Q: The target is the copper chaperone PCu(A)C from Magnetospirillum.

Target sequence: MNAFKGTVLALAALLACGPALAGDAKVGDIEIKNAWARATPPKAPAGGAYLTIVNNGAAADNLVGAKADISKSAELHTHMAQGDTMRMIALSSVEIPAGRTIEFAPGGLHVMLIGLKAPLKEGATLPLELEFTQAGKVTVVAEIKPIGSMGPGSMGMGGMPMQHDPAMHESHMKDPDHRKMHETMHPPGK

Starting minibinder: SRRIKEVSAQRRDIEGETFYDVLVTLEDDGIERRFDLFSNFGEARTDEDAEAAAREFLEELFAQ

The predicted pose of the binder on its target:
Amino acid sequence: MNAFKGTVLALAALLACGPALAGDAKVGDIEIKNAWARATPPKAPAGGAYLTIVNNGAAADNLVGAKADISKSAELHTHMAQGDTMRMIALSSVEIPAGRTIEFAPGGLHVMLIGLKAPLKEGATLPLELEFTQAGKVTVVAEIKPIGSMGPGSMGMGGMPMQHDPAMHESHMKDPDHRKMHETMHPPGK
Amino acid sequence: SRRIKEVSAQRRDIEGETFYDVLVTLEDDGIERRFDLFSNFGEARTDEDAEAAAREFLEELFAQ
């Protein structure tokens, strides 16, 4: 039976292709994408984490808790825009309607990390446990981005020039899109 | 380029931690955007001191 052990090890080596999923996670019908946090100054007492939640299911779910070992506690917060005033409020839950996408972003919904035990360092990762009423608990691994970051689409640009690594940004080459690429050539048909 | 239009700081005391919730309004190509920061800004003792420290920090940060 020793030959079977060798075969299993080879399969395990294939599965160990690195941490390619450091921003995405799934639990039940819930998909969590683009999890990130902002790097903090050395003595910051709190930090923010952000993410996108997609509910691919037929029923609503609720995010009711968050936890990260790097902080004493984590809370769900939002800033509510009031024209000339913004107020940060704590939420006991965030509803994720069936078939909807809810975005956590700077100036809006966020996971507040309270009582940081160490600074959030750019380039490191941040495991973030989320609890959903229906789907249960899941851990997503957030990417810690430069302190000026505003989200994946904003590029957070002060410290990260676009020329840094063209190969890593190949998917950014843009949709070859134009209209003609969209016309019919892109099956799924279309 | 980006221009800082407004910086406000509000002191927060949560779970024994004191920090400032700093909200920034940026104007970027005619579009307003919001940026948040959670920091004690070292020796800031009033909202006004925290706002000034935050503005200085953000101006340096966005000048890159």
């Amino acid at each position: 039976m020793n030959a079977f052990k060798g075969t299993v090890l080879a399969l395990a080596a294939l599965l160990a292709c690195g941490p390619a999923l450091a921003g995405d996670a799934k639990v039940g019908d819930i998909e969590i994408k683009n999890a990130w946090a902002r790097a903090t100054p050395p003595k910051a007492p709190a930090g923010g984490a952000y993410l996108t939640i997609v509910n691919n299911g037929a029923a609503a779910d609720n995010l009711v808790g968050a936890k990260a070992d790097i902080s004493k506690s984590a809370e769900l917060h939002t800033h509510m825009a009031q024209g000339d005033t913004m107020r940060m409020i704590a939420l006991s839950s965030v509803e994720i309607p069936a078939g909807r996408t809810i975005e956590f972003a700077p100036g809006g919904l966020h996971v507040m990390l309270i009582g940081l035990k160490a600074p959030l360092k750019e380039g490191a990762t941040l495991p973030l446990e989320l609890e959903f009423t229906q789907a249960g608990k899941v851990t997503v691994v957030a990417e810690i981005k430069p302190i000026g970051s505003m989200g994946p689409g904003s590029m957070g640009m002060g410290g990260m020039p676009m020329q840094h690594d063209p190969a890593m940004h190949e998917s950014h080459m843009k949709d070859p899109d134009h209209r003609k690429m969209h016309e019919t050539m892109h099956p799924p048909g279309k | 380029s980006r221009r800082i239009k407004e910086v406000s700081a509000q002191r927060r005391d949560i779970e024994g931690e004191t920090f400032y919730d700093v909200l920034v309004t940026l104007e970027d190509d005619g579009i307003e955007r919001r940026f948040d920061l959670f920091s004690n800004f070292g020796e800031a003792r009033t909202d006004e001191d925290a706002e000034a420290a935050a503005r200085e920090f953000l101006e340096e940060l966005f000048a890159q």

A: All structures and binding outcomes here are computed by a model rather than measured.

Q: What does I14V/L61A do to the binder?

A: It scores below the starting design. Val14, on the first strand, still touches the target's Ile114, but Ala61 in the helix loses leucine's contact with target Ile147, and the binder shifts. Both side chains shrink, so either could be responsible.

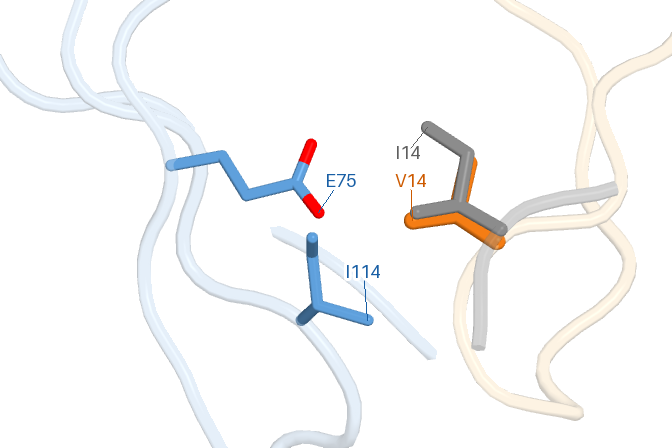
I14V near target Glu75 and Ile114, with the old side chain gray, the new one orange and target residues blue. Here and below, any dashes link polar atoms that lie close in one sampled model; the text follows the consensus of the predictions, so the two can differ.

Q: What about T18V/D36Y?

A: This mutant scores far below the start and has no reliable placement. Thr18 only grazed the target's Pro45. Asp36, on the third strand, formed a salt bridge with target Arg38 and hydrogen bonds to Tyr50 and the Gly107 backbone. Bulky, neutral tyrosine probably disrupts that network, though the edits are not separated.

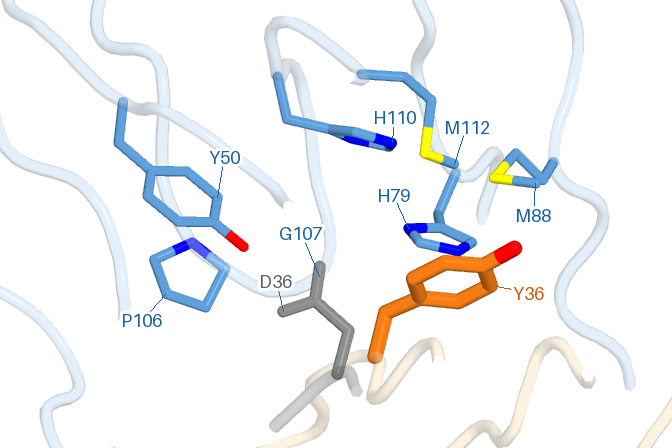
D36Y overlaid on the earlier pose, near target Tyr50, Pro106 and Gly107.

Q: And I31R?

A: It is predicted to be helpful and becomes the running best. Neither side chain holds a steady target contact at this third-strand position, so the benefit may be indirect. The binder repositions, its Glu15 hydrogen-bonding to target Ser73 and its Asp36 settling against Tyr50.

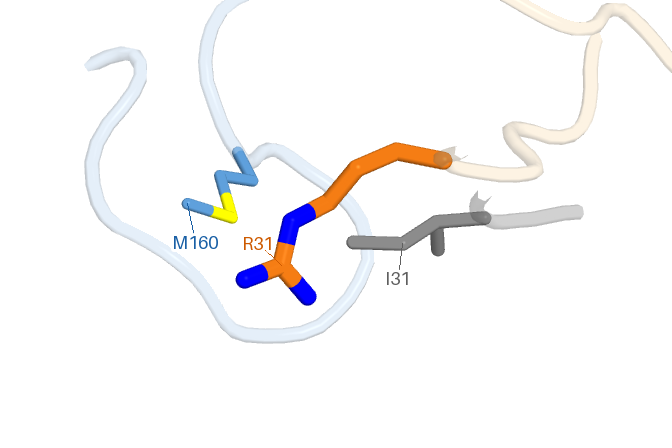
I31R with target Met160.

Q: How does L23F fare?

A: It scores far below the running best. Leu23, on the second strand, lay against the target's His79 and Met86, whereas phenylalanine keeps only Met86. The larger ring may push the binder out of position, as Asp36 also stops packing against target Tyr50.

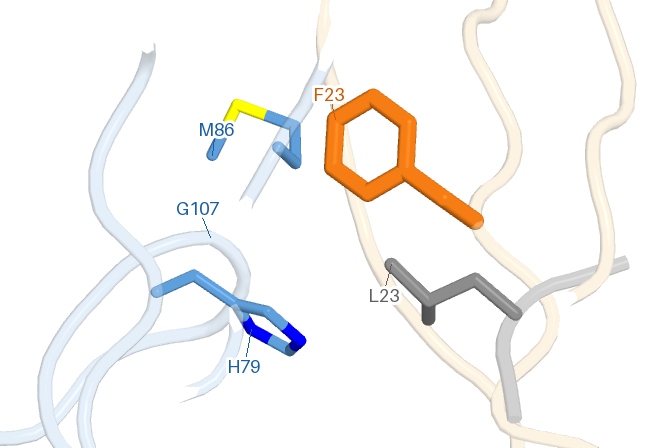
L23F near target His79, Met86 and Gly107.

Q: What happens with R12V/D21N?

A: The pair is predicted to be very harmful. Val12 touches the target's Met88, as arginine did. Asn21 keeps aspartate's hydrogen bond to target His79 but no longer packs against it. In the shifted pose, binder Asp36 and Leu37 lose packing on target Tyr50 and Ile147, respectively. Either charge removal might matter.

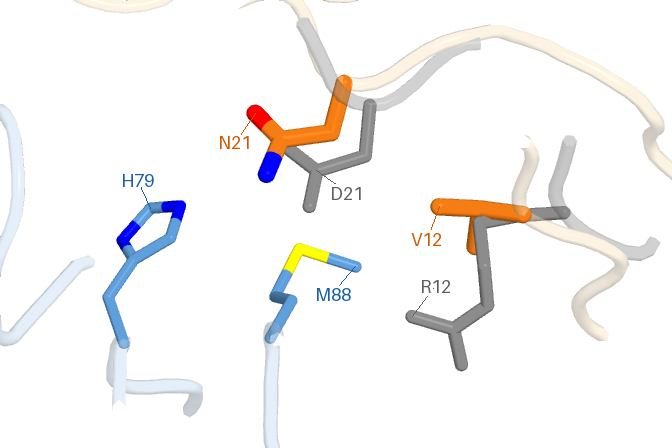
R12V/D21N beside target His79 and Met88.

Q: What about D36S/L61W?

A: It scores far below the running best, with no dependable binding pose. Serine cannot reproduce Asp36's salt bridge to target Arg38, while tryptophan adds bulk where Leu61 met target Ile147. Both could contribute.

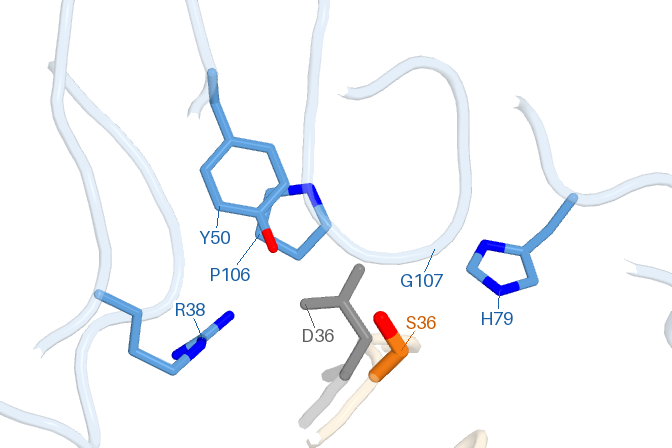
D36S overlaid on the earlier pose, near target Arg38 and Tyr50.

Q: And R2G/F38N?

A: A very harmful effect is predicted, and the binder's placement becomes uncertain. Arg2, in a loop, had no lasting target contact. Phe38, on the third strand, covered the target's Ala46, Gly47, Gly48, His110 and Met112. Losing that ring is the likelier cause, although the glycine could also matter.

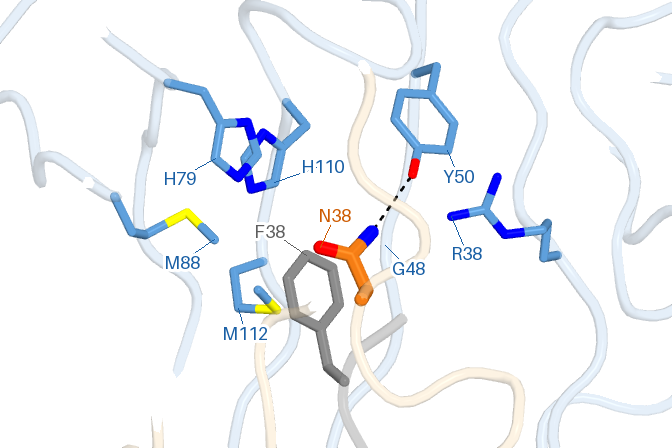
F38N near target Gly48, His110 and Met112.

Q: What does F38Q do?

A: It scores far below the running best. Glutamine reaches the target's Ala46 and Met112 but leaves Gly47, Gly48 and His110, and the binder's packing on His79 and Tyr50 loosens. Glycines leave backbone exposed, a surface that a flat ring probably covers better than a polar amide.

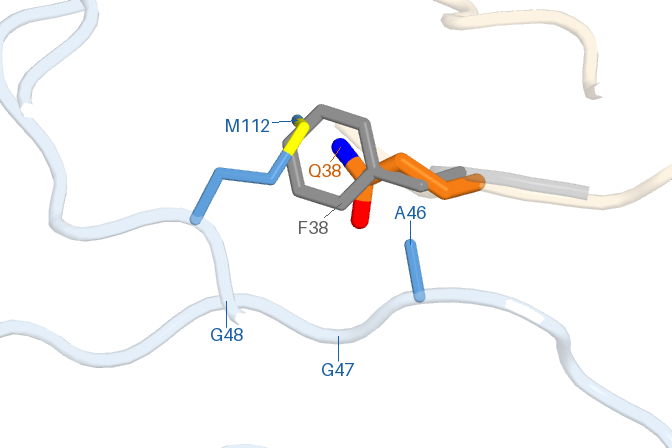
F38Q with target Ala46, Gly47, Gly48 and Met112.

Q: How about D36Q?

A: This edit alone is predicted to be very harmful, leaving no trustworthy pose. Glutamine can hydrogen-bond, but it is longer and uncharged. Together with the tyrosine and serine mutants, this suggests that the site beside target Arg38 and Tyr50 prefers a short, acidic side chain.

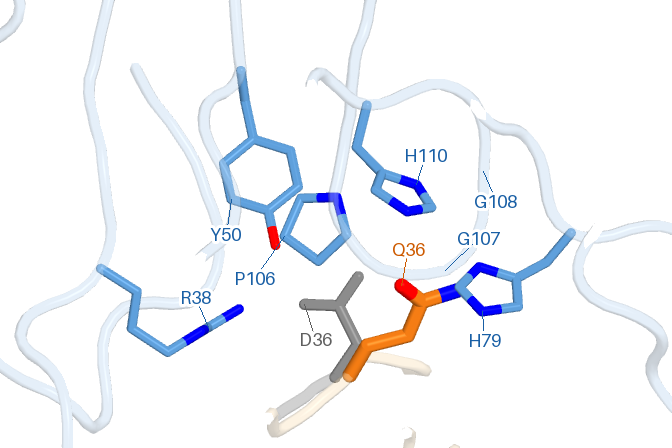
D36Q overlaid on the earlier pose, near target Arg38, Tyr50 and Gly107.

Q: What comes of D28K?

A: The mutant scores far below the running best and cannot be placed with confidence. Asp28, on the second strand, had no stable target contact, so the interface does not explain why reversing its charge costs so much.

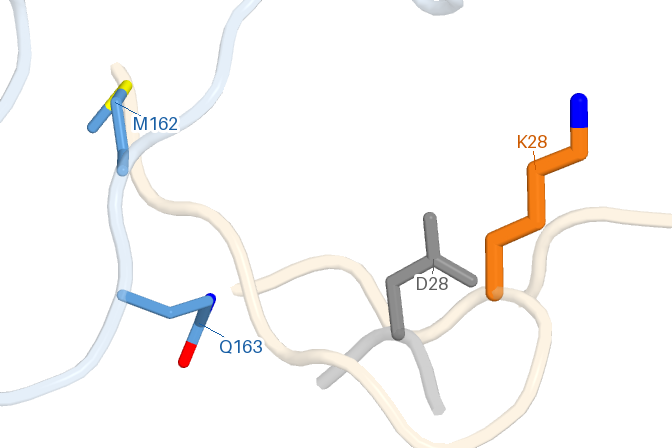
D28K with target Met162 and Gln163.

Q: And E15K/F35I?

A: It scores above the running best, and both edits are carried forward. Glu15, in a loop, hydrogen-bonded to target Ser73 but sat near the like-charged Glu75. Lysine instead forms a salt bridge with Glu75. Ile35 retains phenylalanine's contacts with target Arg38, Gly148 and Met150. Turning repulsion into attraction is a plausible explanation, but neither edit is assessed alone.

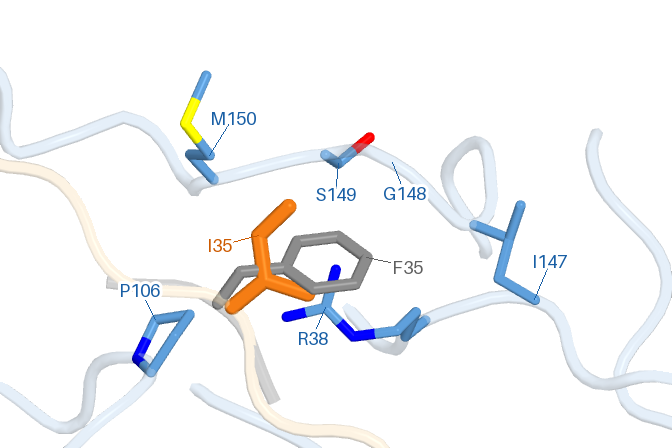
F35I near target Arg38, Gly148 and Met150.

Q: What does E43Q do?

A: It is predicted to be very harmful, and no reliable pose emerges. Binder Glu43 sits in a loop without steady target contact, so the contacts offer no reason.

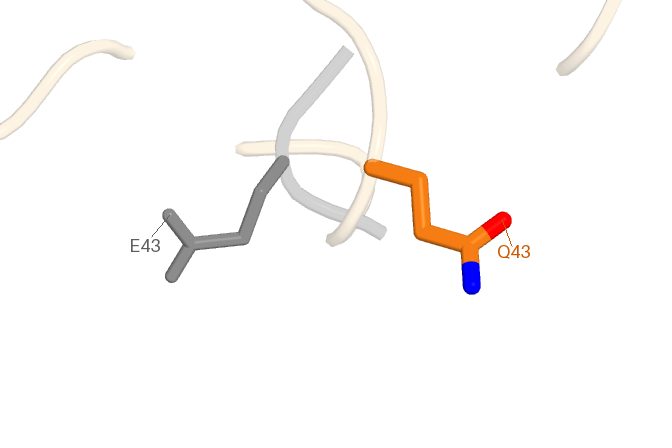
E43Q overlaid on the earlier pose, with no target residue close enough to draw.

Q: How does R33H compare?

A: It is predicted to be harmless, but brings no gain and is not kept. Histidine rests on the target's Met150 as arginine did, suggesting that this third-strand contact needs no positive charge. Binder Asp36 loses its contacts with target His79 and the Gly107 backbone without evident cost.

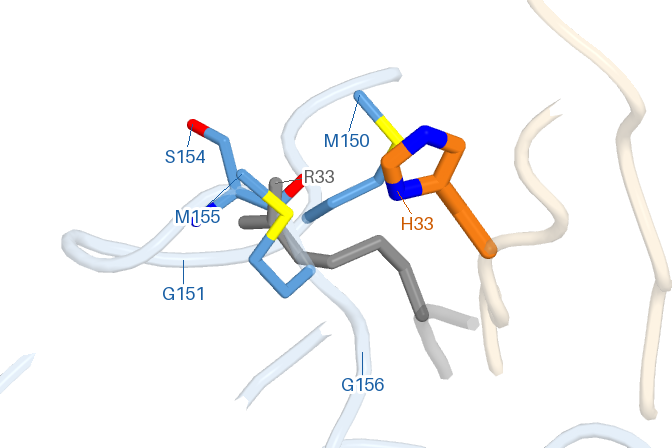
R33H near target Met150 and Gly151.

Q: What about L26V?

A: This mutant scores above the running best and replaces it. Valine, on the second strand, keeps leucine's contact with target Met150. As the pose shifts, binder Arg2 also reaches Met150, while Leu61 leaves target Ile147. The smaller, strand-favoring side chain may allow a better fit around the methionine.

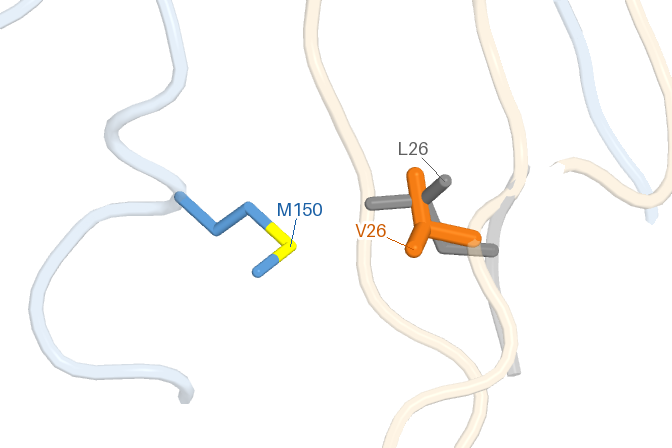
L26V beside target Met150.

Q: And F19L/N40S?

A: Together they score far below the running best. Phe19, on the second strand, spanned the target's Pro45, Ala46, Met88 and Met112. Leucine keeps only Pro45 and Met112. Loop residue 40 merely brushes target Lys43 and Pro45 in either form. The lost aromatic surface is the likelier cause, despite new contacts elsewhere, but it is not isolated.

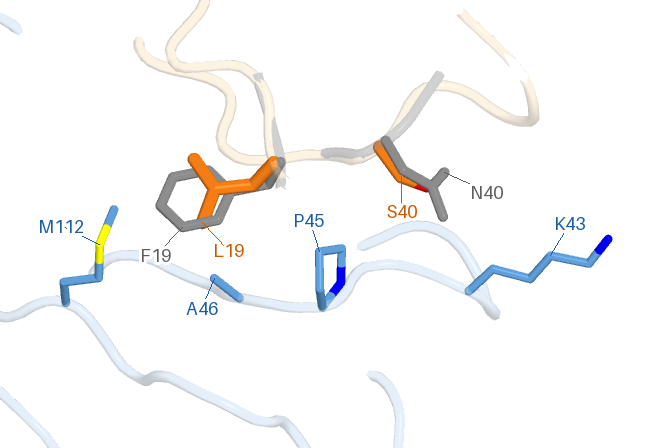
F19L/N40S near target Lys43, Pro45, Ala46 and Met112.

Q: What happens with Q10E?

A: It scores about level with the running best, which stays. This first-strand residue trades a hydrogen bond to the target's Met86 backbone for a salt bridge with Arg87. The two interactions may be of similar value here.

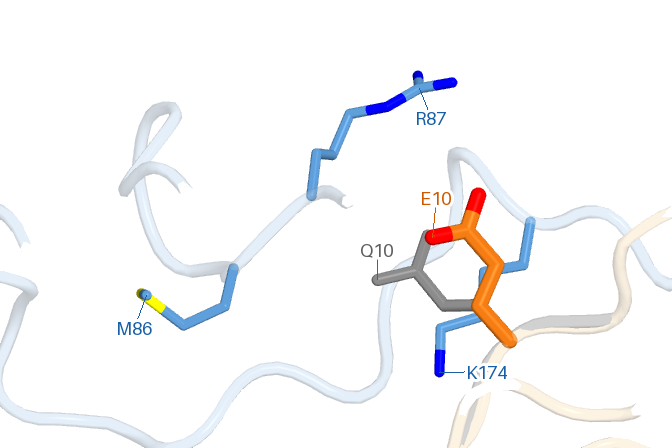
Q10E near target Met86 and Arg87.

Q: How does R34F fare?

A: The prediction is that it is harmless, with no advantage, so it is not adopted. On the third strand, phenylalanine lies against target Pro106 and Gly107 just as arginine did. It adds a backbone hydrogen bond to target Gly151 as the pose shifts, without apparent benefit.

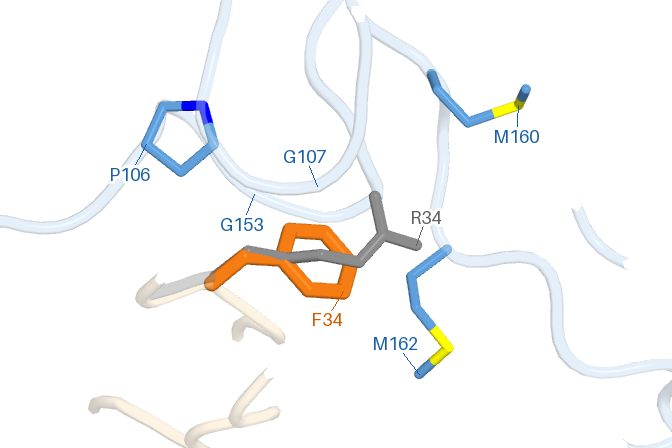
R34F near target Pro106 and Gly107.

Q: Which design is best overall?

A: The one carrying E15K/L26V/I31R/F35I, which scores far above the start and has a confidently predicted interface.

Its sequence: SRRIKEVSAQRRDIKGETFYDVLVTVEDDGRERRIDLFSNFGEARTDEDAEAAAREFLEELFAQ

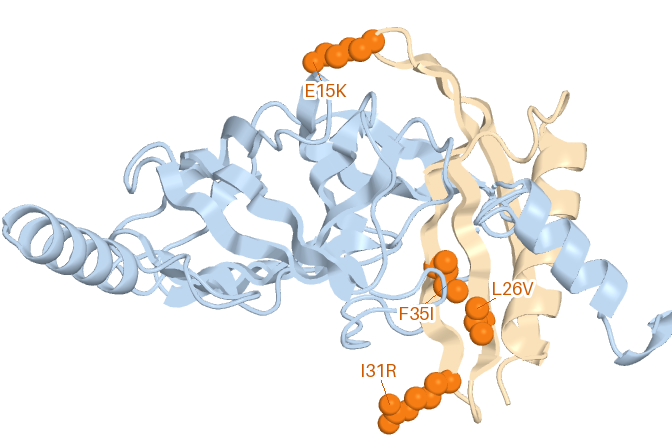
The final complex, with the target pale blue, the binder pale orange and the changed side chains as orange spheres.

Q: What does this target want from a binder?

A: The predictions favor a strand surface built around binder Asp36, short and acidic against target Arg38 and Tyr50, and Phe38, flat over the target's Ala46 to Gly48, His110 and Met112. Phe19 beside that patch and Asp21 at target His79 look worth keeping, though each changes only alongside another edit.

Around this core, the favored design pairs opposite charges, with binder Lys15 facing target Glu75 and Glu17 facing Lys72. It sets the branched hydrophobic Val26 and Ile35 against target Met150, and has arginine at binder position 31 for no clear contact reason. Binder positions 10, 33 and 34 tolerate the alternatives tried.

The predictions argue against a neutral residue at binder position 36, a polar amide at 38 and a bulky ring at 23. They also disfavor D28K and E43Q, so a residue without steady target contacts is not necessarily free to change.